Researcher: The site on this Bacillus fibronectin type III domain-containing protein mixes exposed aromatic and aliphatic side chains with hydroxyls and an arginine. How can a helical minibinder cover the greasy parts while satisfying the polar ones?

The target sequence is MKSKAVEFVTPPKAPENFQYQDLKNKSVKLTWDTVSGAQKYRVYRFSVKIAEVSNPSWSTTYLTPGTAYNFFVTAVGEGGESKQSNWIYFTAPKE

The starting binder is QGLSADEAMREIIRTYVRTNLEIRGIRVSRRRLRRLKARMLRAARKFLSRPGKDPEEFIQRMLDALSAVFSEFLKELASGEDEEEEEEEEED

Structure prediction before any mutation:
């Protein structure tokens, strides 16, 4: 593997201001701050990767009403994967 | 296909269980842990017989099944006893 080792290459910083909005019984939108050096972001539910996205947001329509959810995100760049963001927790409304 | 899918499922279960126990600060015996993982594997395998059209839907539905098993496991730990919970089954 070739790298651009001009300087020490480190992972991006952990995403900040990770939060949810527009929560409905089957849908939600997750947002976070753009991370300098990030090429993509990974979304994890209970530490299982469920998505990779290039924008600092992710939405889903596959929530199950009444179910509790935990999420965190990471940023991925040339230096690797960042540490976890804060994690968020919510329960999808039943209706 | 079979071997790779089965290995991926076991890795998902291992990660799910570790994360959820660590977040809650719960320690369990190796025997209980093995039983929990086996229950989750059985639940997850049922979703392989229902191929999803959307990869995200598949993973979300499978994680819901793992969450249900984990919730039952937590109830068992908290009770310490085989208490009969009133089951309200929906009648046809």
């Amino acid at each position: 593997m070739k790298s651009k080792a001009v300087e020490f290459v480190t992972p991006p910083k952990a995403p900040e201001n990770f939060q949810y909005q527009d929560l409905k019984n089957k849908s939600v939108k997750l947002t976070w701050d753009t991370v300098s050096g990030a090429q993509k972001y990974r979304v994890y539910r209970f530490s299982v990767k469920i998505a990779e996205v290039s924008n600092p947001s992710w939405s889903t329509t596959y929530l199950t009403p009444g179910t509790a959810y935990n999420f965190f995100v990471t940023a991925v760049g040339e230096g690797g994967e960042s540490k976890q963001s804060n994690w968020i927790y919510f329960t999808a409304p039943k209706e | 296909q079979g071997l790779s899918a089965d290995e991926a499922m076991r890795e998902i279960i291992r990660t799910y269980v570790r994360t959820n126990l660590e977040i809650r600060g719960i320690r369990v015996s190796r025997r209980r842990l093995r039983r929990l993982k086996a229950r989750m594997l059985r639940a997850a395998r049922k979703f392989l017989s229902r191929p999803g059209k959307d990869p995200e839907e598949f993973i979300q539905r499978m994680l819901d099944a793992l969450s249900a098993v984990f919730s039952e496991f937590l109830k068992e730990l908290a009770s310490g006893e085989d208490e009969e919970e009133e089951e309200e089954e929906e009648e046809d």

Modeller: Its first helix lies against the target's Phe46, Ser47, Val48 and Trp87, and its third against Arg45, Ile50 and Tyr62. Every structure and binding verdict here comes from computation, not experiment. Each variant alters the binder and is compared with the reference, the best design so far.

Researcher: Take Asp54 to Asn with Glu57 to Trp. Stronger or weaker?

Modeller: Weaker, by prediction. Both positions still touch target Tyr62, but loop residue 54 loses its hydrogen bond to it, and binder Asn20 leaves target Phe46. A neutral amide may accept that bond less well, though either substitution could be responsible.

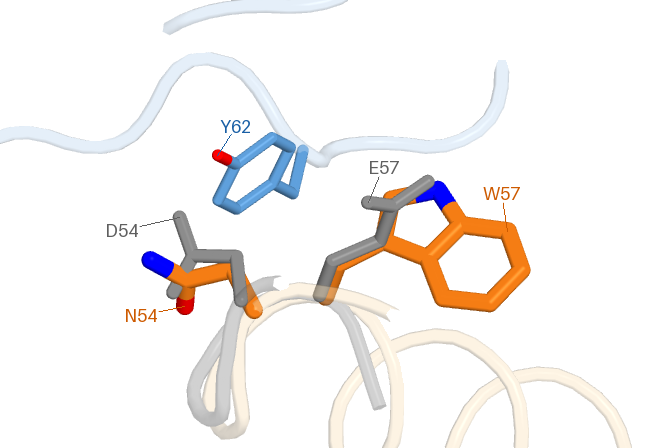
Asp54 to Asn and Glu57 to Trp beside target Tyr62, with old side chains gray, new ones orange and target residues blue. Here and below, any dashes link polar atoms that lie close in one sampled model; the text follows the consensus of the predictions, so the two can differ.

Researcher: Is Ser67 to Gln predicted to strengthen or weaken binding?

Modeller: To strengthen it. Serine, in the third helix, had no steady contact. Glutamine hydrogen-bonds to the target's Arg45 and Ala68 backbone and rests against Phe46, so extra reach probably explains the gain. This becomes the reference.

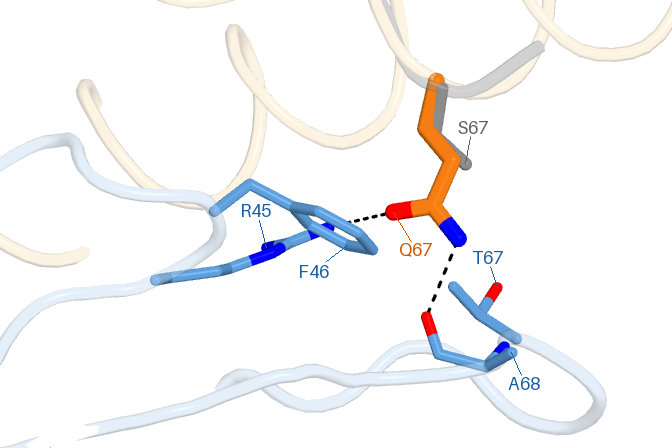
Ser67 to Gln with target Arg45, Phe46 and Ala68.

Researcher: Tell me if Ile12 to Val with Leu63 to Ala compromises binding.

Modeller: It does, in the model. Both originals cover target Val48; valine only grazes it, and alanine keeps just Arg45. Binder Arg61 also nears that like-charged arginine. Thinner hydrophobic cover is a likely cause.

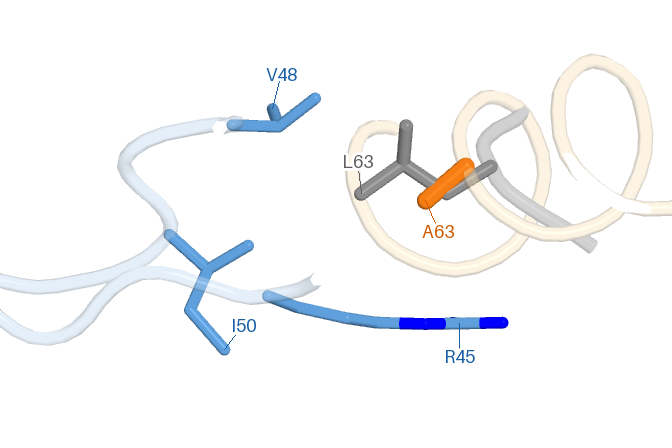
Leu63 to Ala with target Arg45, Val48 and Ile50.

Researcher: True or false: Glu57 to Gln with Gln60 to Tyr binds less tightly than the reference.

Modeller: True, and the predicted loss is large, with no reliable placement of the binder. Both originals lean on target Tyr62, and Gln60 hydrogen-bonds to target Arg45. A ring may fit poorly there, but the substitutions aren't separated.

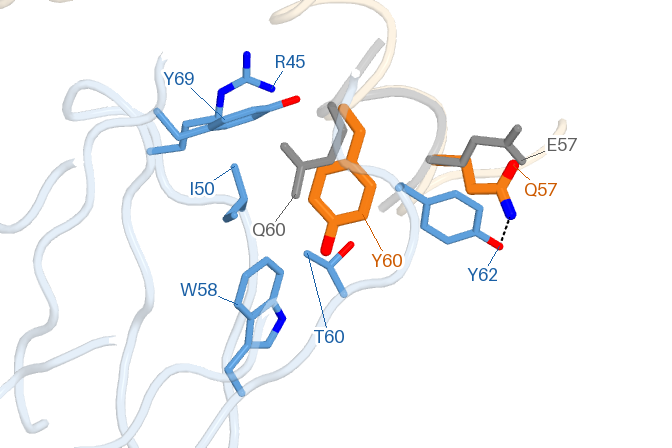
Glu57 to Gln and Gln60 to Tyr near target Arg45 and Tyr62.

Researcher: Tighter or looser after Glu56 to Gln with Leu63 to Gln?

Modeller: Predicted far looser, with no convincing complex. In the reference, Glu56 hydrogen-bonds to target Thr60 and lies against Trp58 and Tyr62. Removing its charge might hurt, as might putting an amide against target Val48.

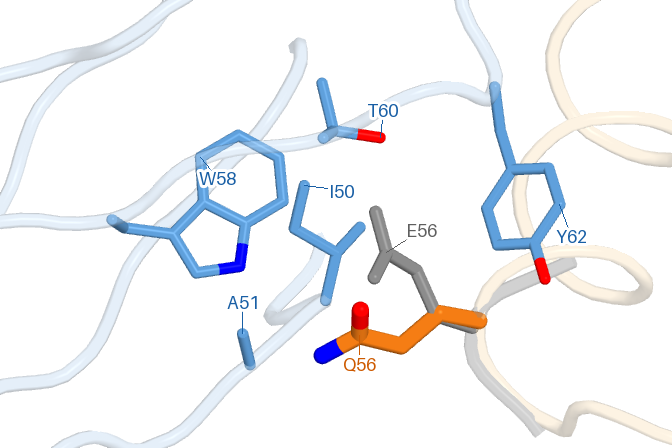
Glu56 to Gln, overlaid on the earlier pose, near target Trp58, Thr60 and Tyr62.

Researcher: Explain briefly how Gln60 to Glu changes binding.

Modeller: It erodes predicted binding severely, leaving the pose uncertain. An acid near target Arg45 looks attractive, but binder Glu56, Glu57 and Asp64 are already nearby. Another negative charge may be costly to bury.

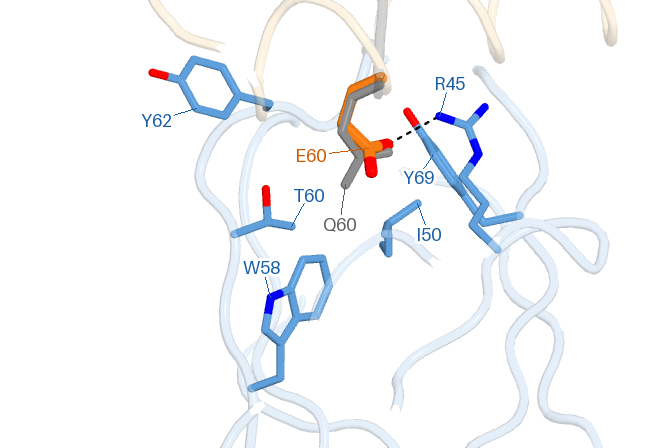
Gln60 to Glu near target Arg45 and Tyr62.

Researcher: Pick the word for Gln60 to Asp: stronger or weaker?

Modeller: Much weaker, as computed, again without a dependable pose. Acids of both lengths fare badly between the target's Arg45 and Tyr62, which suggests the charge is the trouble.

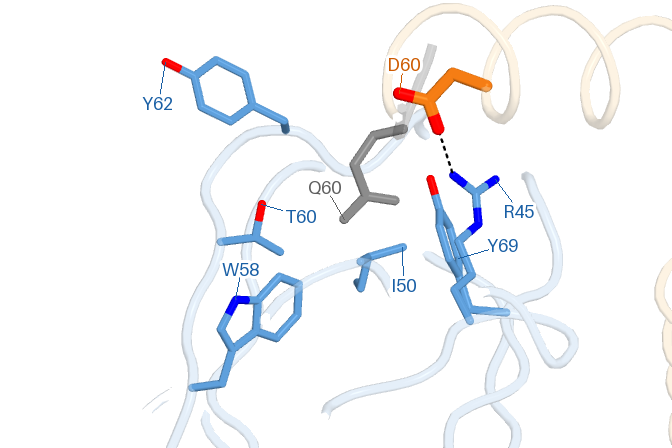
Gln60 to Asp near target Arg45 and Tyr62.

Researcher: Do Gln60 to Tyr and Leu63 to Tyr together strengthen or weaken binding?

Modeller: They are predicted to weaken it greatly, and no arrangement is trustworthy. Both originals meet target Arg45 from neighbouring helical turns, where two rigid rings could crowd the interface.

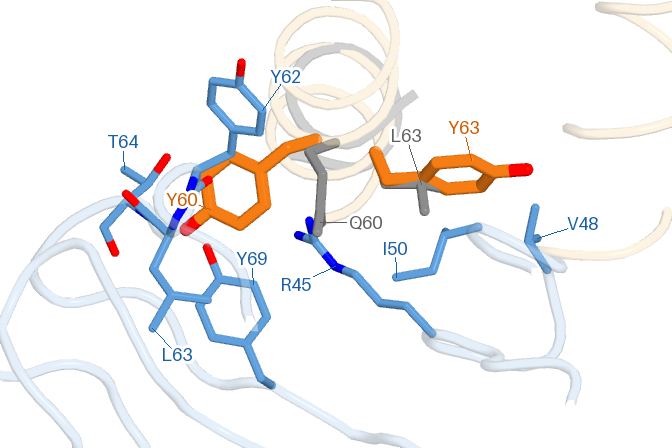
Gln60 to Tyr and Leu63 to Tyr, overlaid on the earlier pose, near target Arg45, Val48 and Tyr62.

Researcher: Tell me whether Ile59 to Val with Asp64 to Glu compromises binding.

Modeller: Yes, badly: the prediction finds no settled pose. Ile59 covers target Ile50, while Asp64 forms a salt bridge with target Arg45 and hydrogen-bonds to Thr64. Each substitution preserves chemistry but alters length, so fit may be exacting at one or both.

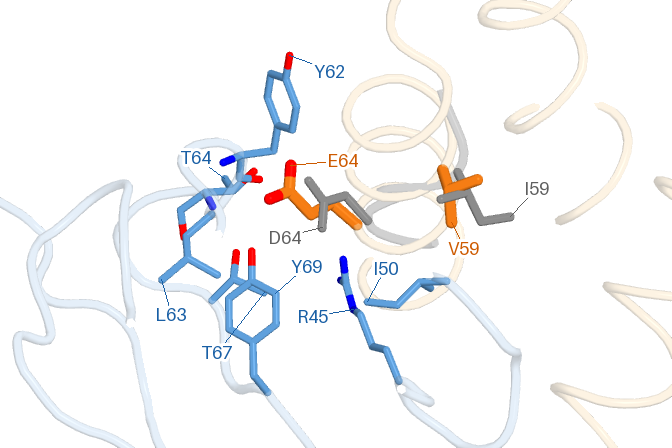
Ile59 to Val and Asp64 to Glu, overlaid on the earlier pose, near target Arg45, Ile50 and Thr64.

Researcher: True or false: Asp64 to Ile binds less tightly than the reference.

Modeller: True, far less tightly in the model, with no credible docking. Isoleucine can form neither the salt bridge nor the side-chain hydrogen bond. This substitution stands alone, so it argues that the aspartate matters.

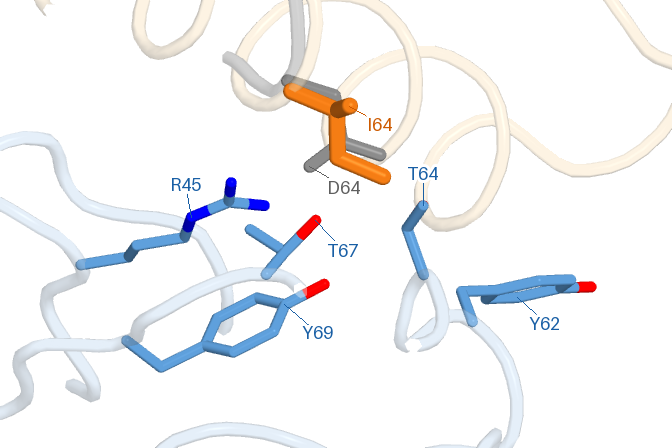
Asp64 to Ile, overlaid on the earlier pose, near target Arg45 and Thr64.

Researcher: Tighter or looser with Ile23 to Val and Leu63 to Ala?

Modeller: Looser, by prediction. Valine only brushes target Trp87, which isoleucine covered, and both Ala63 and binder Ile12 lose target Val48. The smaller side chains seem to leave hydrophobic surface uncovered.

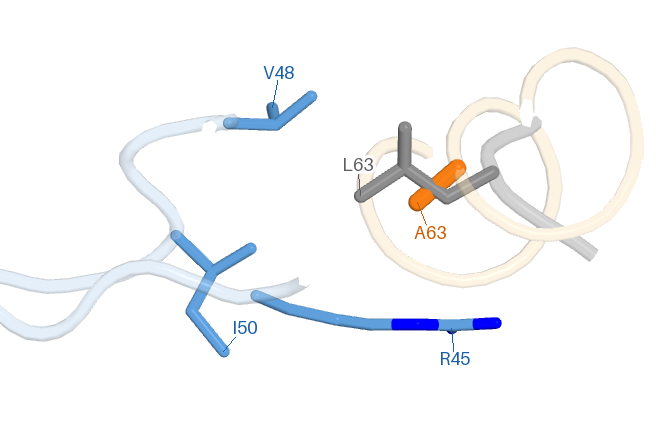
Leu63 to Ala beside target Arg45, Val48 and Ile50.

Researcher: How does Glu56 to Met with Glu57 to Phe change binding?

Modeller: It sharply erodes predicted binding and leaves the placement doubtful. Both glutamates touch target Tyr62, and hydrophobic replacements might suit that ring. However, methionine cannot match the hydrogen bond from Glu56 to target Thr60, which may contribute.

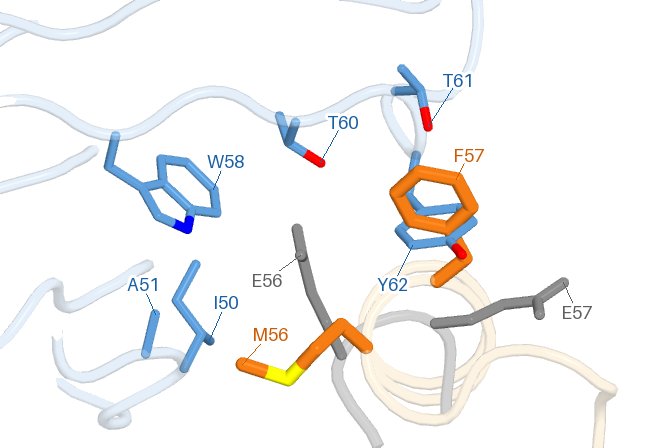
Glu56 to Met and Glu57 to Phe, overlaid on the earlier pose, near target Trp58, Thr60 and Tyr62.

Researcher: Stronger or weaker for Thr15 to Ile with Tyr16 to Trp?

Modeller: Stronger, as modelled. In the first helix, Ile15 settles against target Ser47, which threonine only skimmed in the reference. Trp16 keeps target Phe46 and adds Val48. Binder Thr19 gains target Trp87 and Ile23 gains target Phe46, although binder Gln67 loses that ring. Broader packing plausibly helps, and the pair enters the reference.

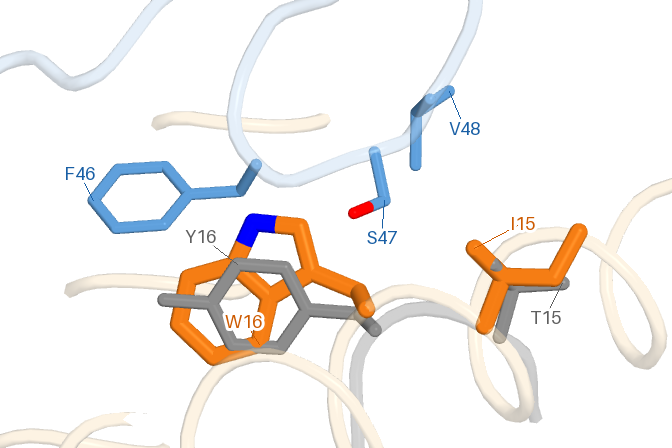
Thr15 to Ile and Tyr16 to Trp with target Phe46, Ser47 and Val48.

Researcher: Does Met40 to Asn strengthen or weaken binding?

Modeller: It is predicted to weaken it. Neither side chain at this second-helix position steadily touches the target, yet binder Ile15 loses target Ser47 and binder Thr19 loses target Trp87. Methionine may help position the first helix.

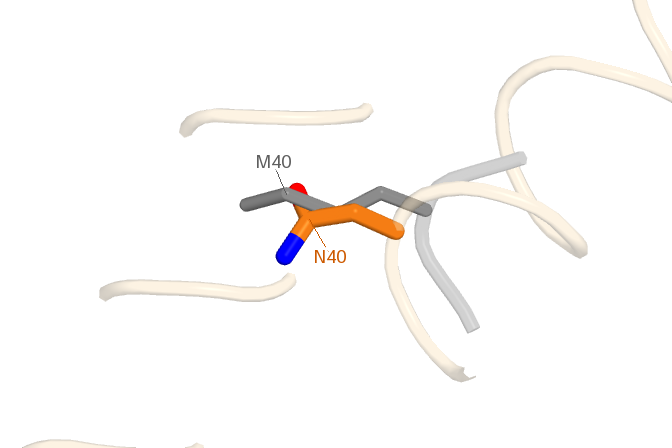
Met40 to Asn, with no target residue close enough to draw.

Researcher: Tell me if Ile15 to Leu compromises binding.

Modeller: Yes, predicted binding falls. Leucine scarcely reaches target Ser47. The two are isomers, so isoleucine's branch near the backbone presumably fits better in this reference.

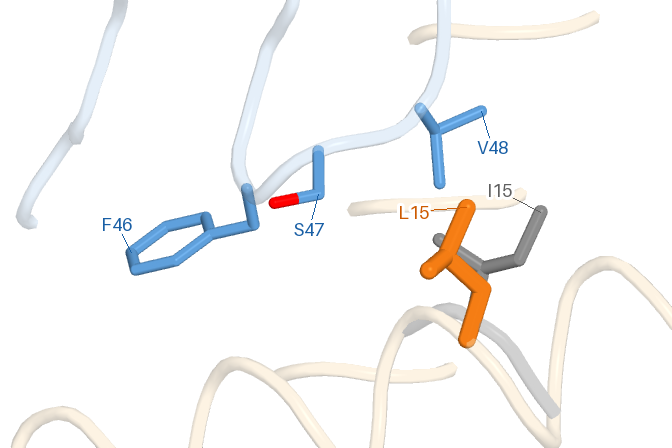
Ile15 to Leu with target Phe46, Ser47 and Val48.

Researcher: True or false: on the present reference, Glu56 to Gln with Leu63 to Gln binds less tightly.

Modeller: True, by a wide computed margin, and again the pose is unresolved. The revised first helix apparently cannot compensate for disturbing the contacts with target Thr60 and Val48.

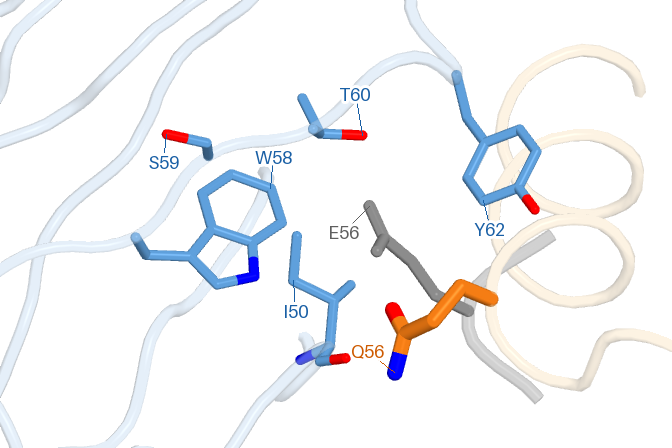
Glu56 to Gln, overlaid on the earlier pose, beside target Trp58, Thr60 and Tyr62.

Researcher: Tighter or looser after Ile15 to Val with Leu63 to Ala?

Modeller: Much looser in the prediction, with no dependable complex. Trimming both helices may remove too much contact with the target's Ser47 and Val48. Every variant replacing Leu63 has fared worse, though always with a second substitution.

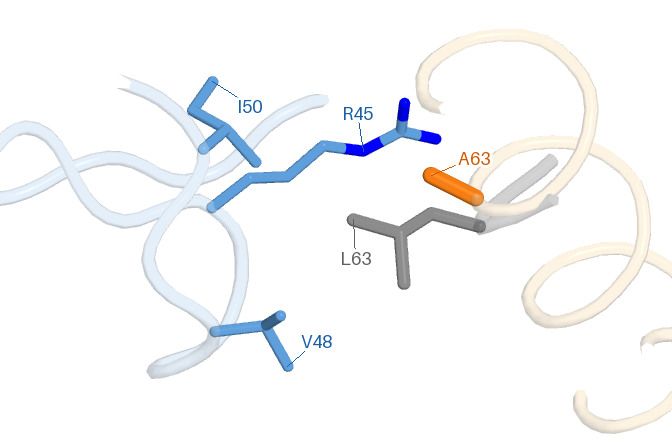
Leu63 to Ala, overlaid on the earlier pose, near target Arg45, Val48 and Ile50.

Researcher: Explain what Trp16 to Ala with Gln60 to Met does.

Modeller: It boosts predicted binding, and both are carried forward. Met60 gives up glutamine's side-chain hydrogen bond to target Arg45 but keeps the backbone one, and lies against Arg45 and Tyr62. Ala16 retains target Phe46 and loses Val48.

Binder Asn20 gains hydrogen bonds to the target's Ser47, Asn70 and Phe46 backbone, perhaps because alanine makes room. That comes despite binder Ile15 leaving target Ser47, Thr19 losing its hydrogen bond there, and Ile23 leaving target Phe46. Neither substitution can take sole credit.

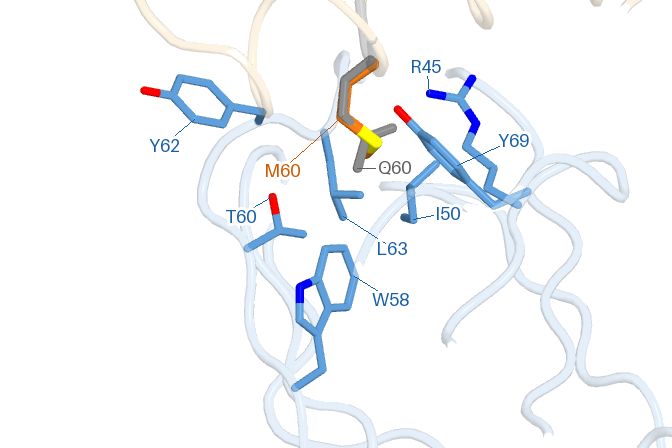
Gln60 to Met near target Arg45, Ile50 and Tyr62.

Researcher: Pick the word for Asn20 to Gln: stronger or weaker?

Modeller: Neither; predicted binding is about equal. The longer amide loses the bond to the target's Phe46 backbone but still touches that ring and bonds to Ser47 and Asn70. The reference keeps asparagine.

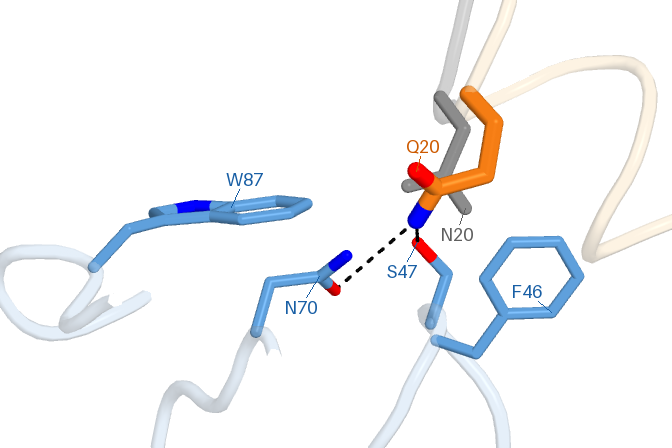
Asn20 to Gln with target Phe46, Ser47, Asn70 and Trp87.

Researcher: Which design is best overall?

Modeller: The one carrying Thr15 to Ile, Tyr16 to Ala, Gln60 to Met and Ser67 to Gln. It is predicted to bind far better than the start, with a confidently modelled interface.

Its sequence is QGLSADEAMREIIRIAVRTNLEIRGIRVSRRRLRRLKARMLRAARKFLSRPGKDPEEFIMRMLDALQAVFSEFLKELASGEDEEEEEEEEED

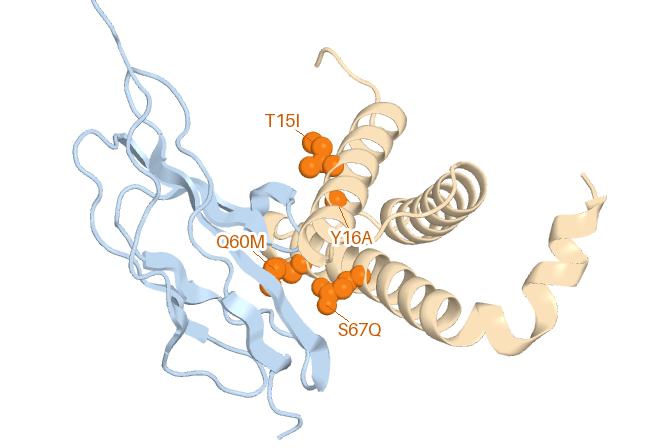
The whole final complex, with the target pale blue, the binder pale orange and side chains differing from the start as orange spheres.

Researcher: What does this target want from a binder?

Modeller: The predictions favor a third helix that surrounds target Arg45 with a short acid at 64, a long amide at 67 and a flexible, neutral side chain at 60. They favor keeping binder Asp54 and Glu56 as partners for target Tyr62 and Thr60. On evidence from paired substitutions, they also favor full-sized aliphatic residues: Ile12 and Leu63 on target Val48, Ile59 on target Ile50, and Ile23 on target Trp87.

Around the target's Phe46 loop, the favored combination is a small residue at binder position 16, an amide at 20 and methionine at 40. The predictions disfavor acids at 60, tyrosine there in the pairings tried, replacing Asp64, and shrinking the hydrophobic cover.